Mutating a minibinder against UPF0225 protein NCTC13159_02152

The target was UPF0225 protein NCTC13159_02152, from Pseudomonadota.

Target sequence: MARPDSSRPRAPENEREACPCGGLAFADCCGRYLEHGDIPPTAEALMRSRYTAFVRHDAPYLLDTWAARTRPAALDFADAPQWLGLQVKAHVQHDDTHAEVEFVARYKVGGRAHRLHERSRFERSNDGRWRYIDGDLFE

Starting binder sequence: MEYVERVFRRISPRLLRLILEALRRGDAEAFRGYAAVALSLAAAAGEDSPYYDEGYSEEELREYARIYARRNMSYAPYVELAREYFERLER

Here is the predicted structure of the unmutated complex.
Amino acid sequence: MARPDSSRPRAPENEREACPCGGLAFADCCGRYLEHGDIPPTAEALMRSRYTAFVRHDAPYLLDTWAARTRPAALDFADAPQWLGLQVKAHVQHDDTHAEVEFVARYKVGGRAHRLHERSRFERSNDGRWRYIDGDLFE
Amino acid sequence: MEYVERVFRRISPRLLRLILEALRRGDAEAFRGYAAVALSLAAAAGEDSPYYDEGYSEEELREYARIYARRNMSYAPYVELAREYFERLER
């Protein structure tokens, strides 16, 4: 009998794909939120899951995790960018219901690479869930 | 680029003028806002209108542009493609 926590064989590589957000394997990272309905416990976890949702074109998740007053009516991923990576720069929780996350996301469109450097604002709704409001660009 | 071209060929002369004025004065934030408005309306559109922004006044377009300019991950990559599209039209 193998001891799971010290001798567990690694899952086959094709089943343990890296999470687009730069965290652990997808299944142990953003997959918890996107596929299994776990609630992100912090604004940073939510932001990472939203980045992964953009990579995966998960419009329902993105709209559901948007504050209602700033939520777009729909999202369309026709000719969507190729997301190249995420680097979280800072996470500041101001109080129980307000937080900011500063990040750089890299993407490619029209044959050229770009960076999106944003300080995003998040609020915790009455149902206890963090939601994205909007953000400011650093450039 | 094909999606962006389709969107920006189906906006009203009013919105087109606002976009071109923003480009002429180098107002990147205004351009981003107006472009994002067009993209958002296209994503939500029914097929009944001749333009995606049909029925929106200039004042409404300006107000929505300010809001949409701050939805960066949703629109920034498409805004970059829109900039390329309009640059080609000037040639």
């Amino acid at each position: 009998m193998a001891r799971p926590d010290s001798s567990r064989p690694r899952a086959p590589e094709n089943e343990r794909e890296a999470c687009p957000c730069g965290g652990l394997a997808f299944a142990d990272c953003c997959g918890r939120y996107l596929e299994h309905g776990d609630i992100p416990p912090t604004a940073e976890a939510l932001m990472r899951s939203r980045y992964t949702a953009f990579v995966r074109h998960d419009a329902p998740y993105l709209l559901d995790t948007w504050a209602a007053r700033t939520r777009p009516a729909a999202l369309d991923f026709a000719d969507a960018p190729q997301w190249l990576g995420l680097q979280v720069k800072a996470h500041v929780q101001h109080d129980d219901t307000h937080a900011e996350v500063e990040f750089v996301a890299r993407y490619k469109v029209g044959g050229r690479a770009h960076r999106l450097h944003e300080r995003s604002r998040f609020e915790r709704s009455n149902d206890g869930r963090w939601r994205y409001i909007d953000g400011d660009l650093f450039e | 680029m094909e999606y962006v071209e389709r969107v920006f060929r189906r906006i009203s002369p009013r919105l087109l003028r606002l976009i071109l004025e923003a480009l002429r004065r180098g107002d990147a934030e205004a351009f981003r806002g107006y472009a994002a408005v067009a993209l958002s309306l296209a994503a939500a559109a029914g097929e009944d209108s001749p333009y995606y922004d049909e029925g929106y006044s200039e004042e409404e377009l300006r107000e929505y542009a300010r809001i949409y300019a701050r939805r960066n991950m949703s629109y920034a990559p498409y805004v970059e493609l829109a900039r390329e599209y309009f640059e080609r039209l000037e040639r």

Every structure and outcome here was computed, and no binding was measured in an experiment.

1. Y78D, in the binder's fifth helix, came out far behind the starting design in the prediction. The tyrosine had hydrogen-bonded to the backbone of target D76 and A78 and rested against A80, all in one long loop. With aspartate, no reliable binding pose emerged. It was probably too short to reach that backbone, and it brought negative charge to an already acidic stretch.

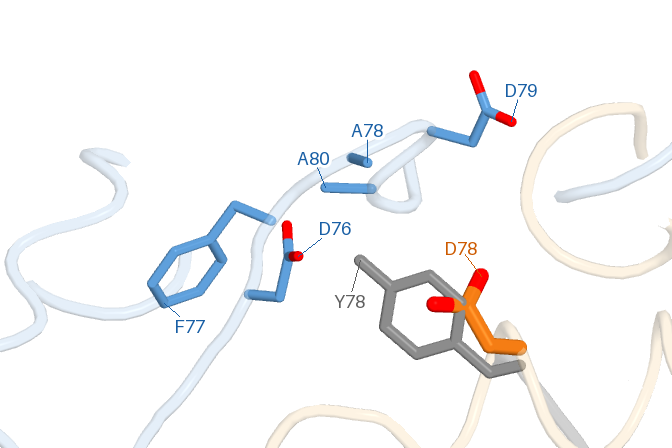
Y78D laid onto the earlier design's pose beside target residues D76 to A80, with the old side chain gray, the new one orange and the target's residues blue. Each close-up shows one of several predicted models, with close polar atoms joined by dashes; the discussion ignores those that don't recur across predictions.

2. R70N, in the fourth helix, finished about level with the running best. Arginine had formed salt bridges with target D134 and D136, but also sat near the like-charged R121. Asparagine gave up the salt bridges, kept the backbone-to-backbone hydrogen bond with target G135 and added a backbone bond to Y132, while binder N72 lost its own bond to G135. The charge seemed dispensable here, and the starting design stayed.

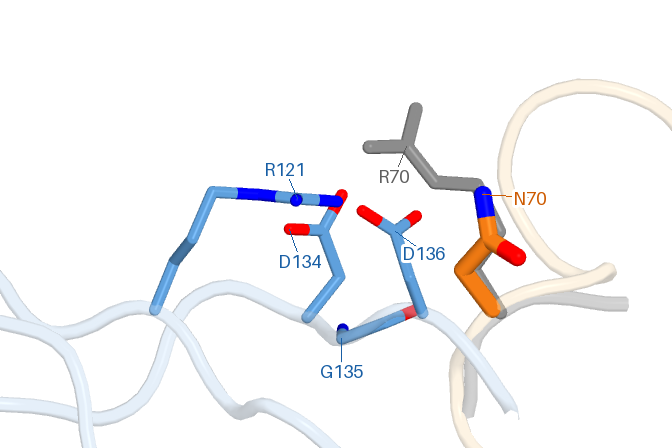
R70N with target R121, D134, G135 and D136.

3. With E84F, in the fifth helix, the prediction put the variant far behind. Glutamate had made a salt bridge with target R112, and the replacement left the binder without a dependable pose. Phenylalanine cannot form that ion pair, so the lost charge was a likely cause, though the ring's bulk may also have mattered.

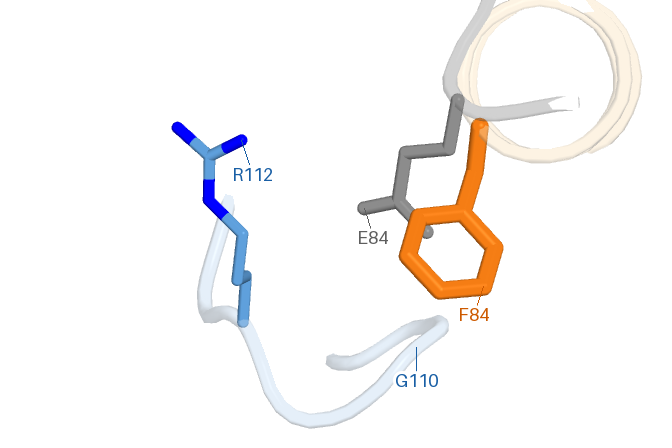
E84F with target G110 and R112.

4. N72G, in the loop between the fourth and fifth helices, came out ahead in the prediction and became the running best. Asparagine had touched target E118 and L137 and hydrogen-bonded to the backbone of G135. Glycine shed those contacts and bonded to E118 through its own backbone. Having no side chain, it may have let the loop settle more comfortably against the target's strands.

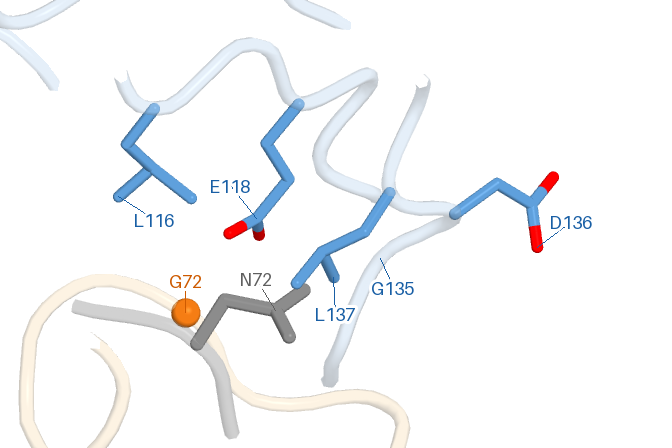
N72G with target L116, E118, G135, D136 and L137.

5. P77A, in the fifth helix, fell far behind the running best, now carrying G72. The proline ring had nestled against target P81, W83 and Y107, whereas the alanine variant could not be placed with confidence. Proline fits well against aromatic faces and also restrains the backbone, and alanine may have sacrificed both benefits.

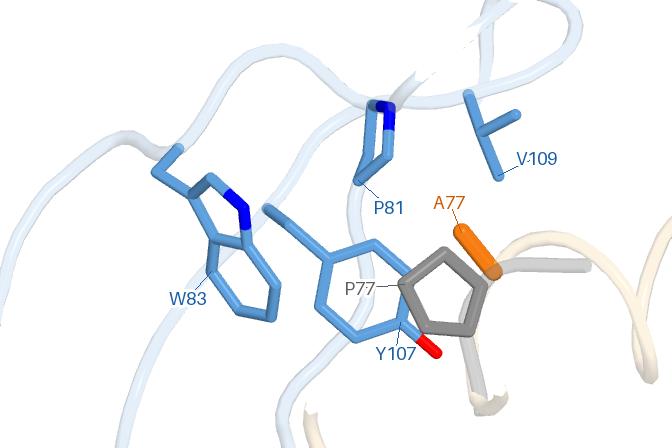
P77A with target P81, W83, Y107 and V109.

6. The prediction placed M73Y, in the same loop as G72, far behind. Methionine had reached into a hydrophobic pocket lined by target Y51, F54, W83, F103 and L116. Tyrosine yielded no trustworthy pose. A rigid ring was plausibly a poor fit for a space that a slender, flexible chain could follow.

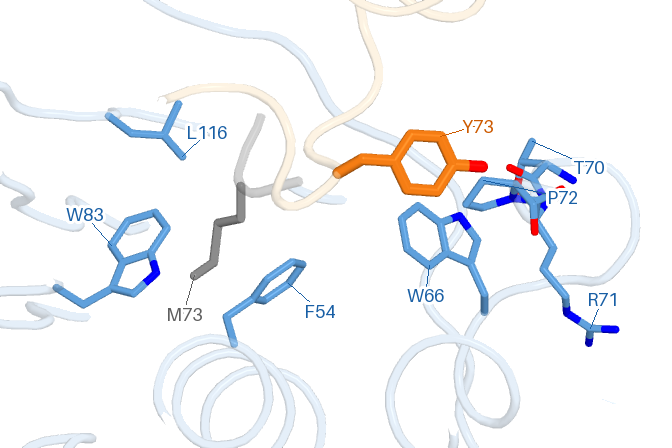
M73Y laid onto the earlier design's pose, with target residues including F54, W66, W83 and L116.

7. E80W, in the fifth helix, made little difference to the prediction and was not kept. Glutamate had lain against target H114, and tryptophan held that contact while spreading to V109 and R112. There was apparently room for a large ring, but covering more surface brought no clear benefit.

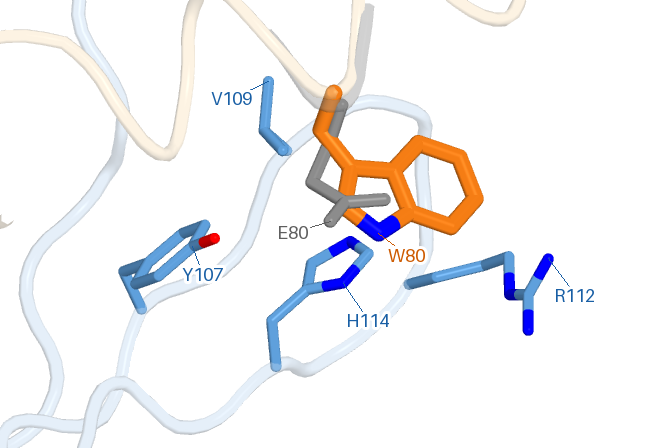
E80W with target Y107, V109, R112 and H114.

8. M73F came out far behind in the prediction. Phenylalanine touched the same target residues as methionine, namely Y51, F54, W83, F103 and L116, and reached A105 as well. The contacts alone did not explain the drop. Since both aromatics fared badly, tyrosine's hydroxyl was unlikely to be the whole problem, and the pocket may have needed methionine's shape and flexibility.

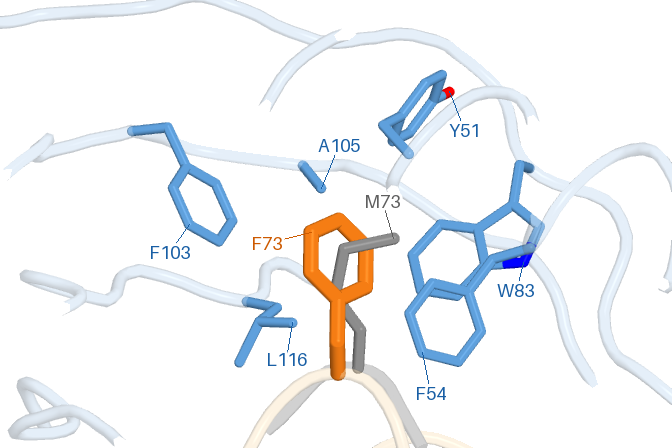
M73F with target Y51, F54, W83, F103, A105 and L116.

9. Y78F also landed far behind the running best. In that design, tyrosine leaned on target D79 and A80 and hydrogen-bonded to the backbone of D76 and A78. Phenylalanine kept the ring and lacked only the hydroxyl, yet no convincing pose was found. That pointed to the hydroxyl's hydrogen bonds as an anchor on the target loop.

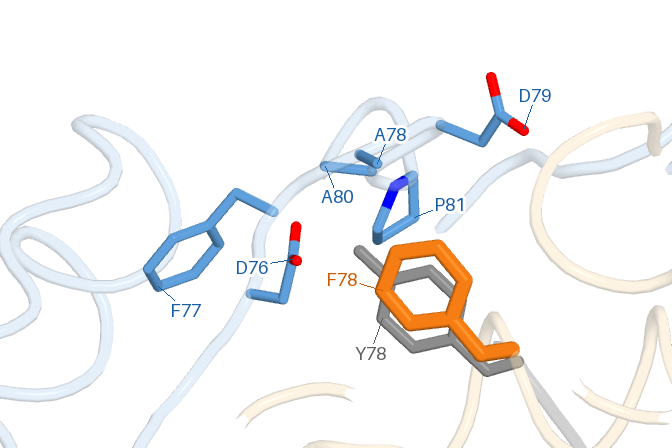
Y78F laid onto the earlier design's pose beside target residues D76 to P81.

10. For R70W, the prediction was roughly a tie, and arginine stayed. Tryptophan dropped the salt bridges to target D134 and D136 and lay along G135, D136 and L137 instead. Like asparagine, it preserved the backbone-to-backbone bond with G135. Such different side chains faring alike suggested that the main chain did much of the work here.

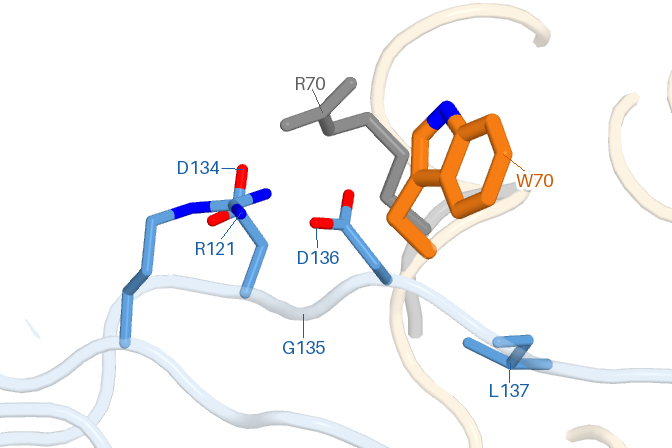
R70W with target R121, D134, G135, D136 and L137.

11. Y3R, in the first helix, came out behind in the prediction. Tyrosine had rested on target D76, A78 and D79, with a backbone hydrogen bond to D79. Arginine retained all of this and added a salt bridge to D76 and a hydrogen bond to that residue's backbone. The extra bonds offered no explanation for the decline, though a flat ring may have suited this surface better than a mobile, charged chain.

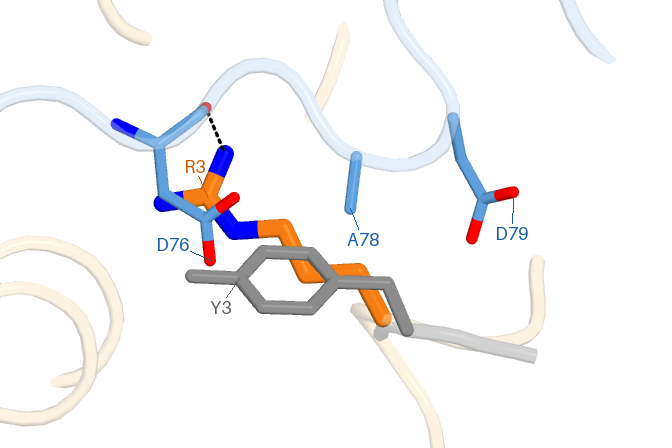
Y3R with target D76, A78 and D79.

12. Y78V trailed the running best by a wide margin, and the variant had no credible pose. Valine had neither the length nor the hydroxyl to reproduce tyrosine's bonds to the backbone of target D76 and A78. Together with aspartate and phenylalanine, it suggested that the site needed a hydrogen-bond donor held at tyrosine's reach.

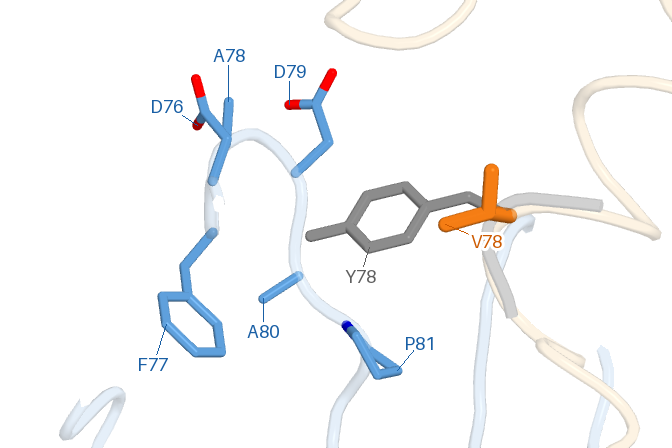
Y78V laid onto the earlier design's pose beside target residues D76 to P81.

13. R71N, in the binder's loop, moved ahead in the prediction and joined G72 in the running best. Arginine had touched target T70 and hydrogen-bonded to its backbone, whereas asparagine sat against target W66. Elsewhere, binder I67 came into contact with target T70, and binder R70 gained a backbone bond to target Y132. The shorter, neutral side chain may have allowed the neighboring helix to seat more closely.

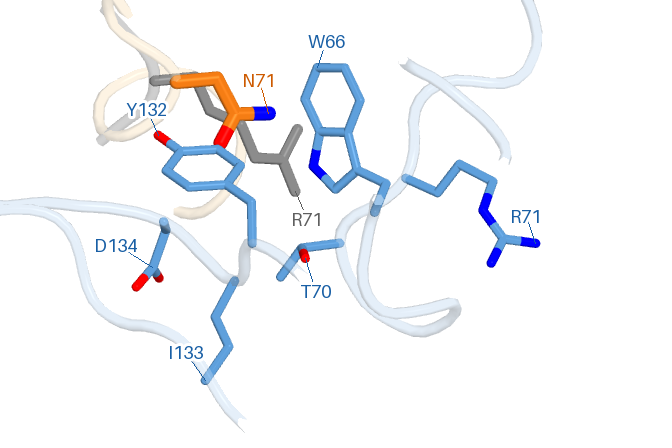
Binder R71N with target W66, T70, R71, Y132, I133 and D134.

14. A69E, in the fourth helix, came out far behind the new running best in the prediction. Alanine had only grazed target L137, and with glutamate the binder found no well-supported pose. So slight a contact hardly explained the result. The larger, charged side chain might have disturbed the binder's own fold or its approach to the target.

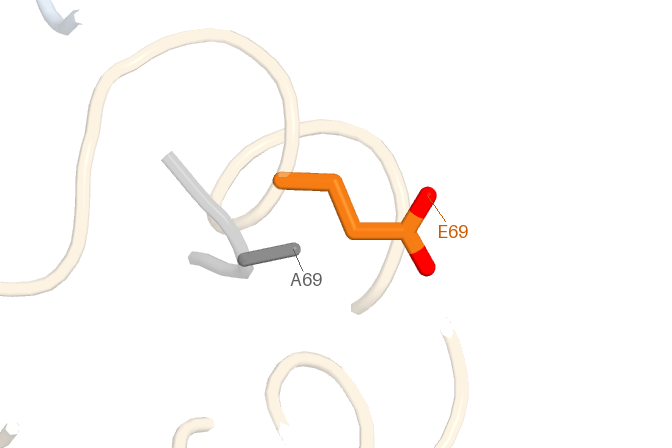
A69E laid onto the earlier design's pose, with no target residue close enough to be drawn.

15. R70H dropped far behind in the prediction. In the running best, arginine lay against target D134 and bonded through its backbone to Y132 and G135. The variant adopted a different pose, in which histidine had no consistent contact with the target. Why histidine did this when asparagine and tryptophan were tolerated remained unclear, although those two had been tested before R71N was introduced next door.

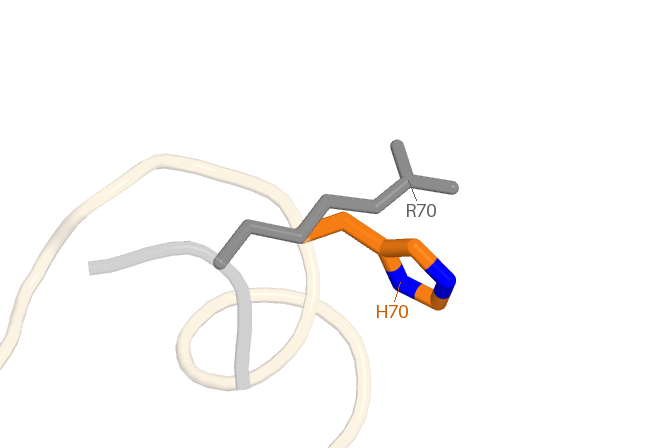
R70H with the old binder laid onto the new pose and no target residue close enough to be drawn.

16. S74F, in the binder's loop, came out ahead in the prediction and was kept. Serine had touched only target F54, while phenylalanine also reached L75 and F77, probably covering a hydrophobic patch that serine had left open. The surrounding contacts shifted too. Binder N71 gained a hydrogen bond to the backbone of target T70, binder Y75 met target P72, and the backbone bond to target E118 passed from binder G72 to M73.

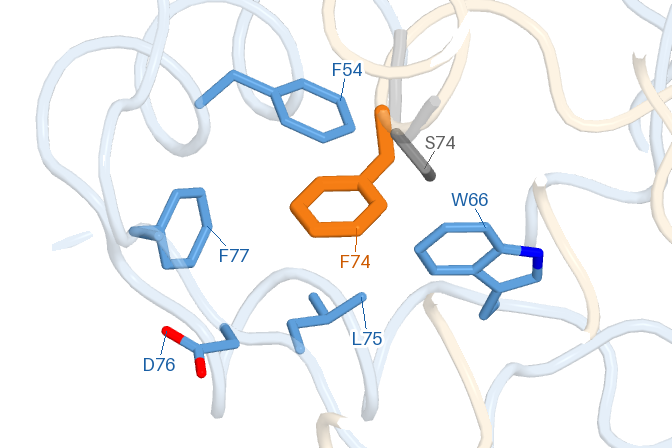
S74F with target F54, W66, L75, D76 and F77.

The best design overall carried R71N, N72G and S74F, all in one loop. It came out far ahead of the starting design in the prediction, with a confidently modelled interface.

Final binder sequence: MEYVERVFRRISPRLLRLILEALRRGDAEAFRGYAAVALSLAAAAGEDSPYYDEGYSEEELREYARIYARNGMFYAPYVELAREYFERLER

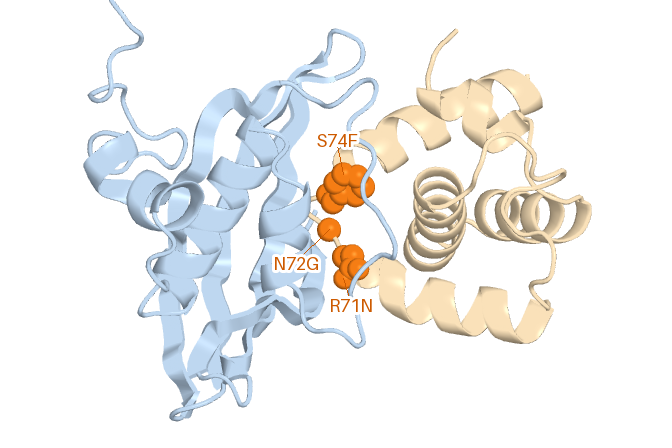
The final complex, with the target pale blue, the binder pale orange and the side chains that differ from the start as orange spheres.

For this target, the predictions favored an interface carried by the binder's loop at positions 71 to 74 and the helix after it. They preferred flexible methionine at 73, in the pocket around target Y51, F54, W83, F103 and L116, and a hydrophobic ring at 74 against F54, L75 and F77. Short, neutral asparagine at 71 and glycine at 72 did better than the larger originals. Along the helix, the favored residues were proline at 77 against target W83 and Y107, tyrosine at 78 with its hydroxyl on the backbone of the target loop, and glutamate at 84 opposite target R112.

Position 80 accepted tryptophan without gain, and 70 accepted asparagine or tryptophan with its backbone still paired to target G135. The predictions argued against aromatic rings at 73, losing the hydroxyl at 78, alanine at 77, phenylalanine at 84, glutamate at 69, histidine at 70 and, less strongly, arginine in place of tyrosine at 3. Additional contacts alone were no guarantee of better predicted binding.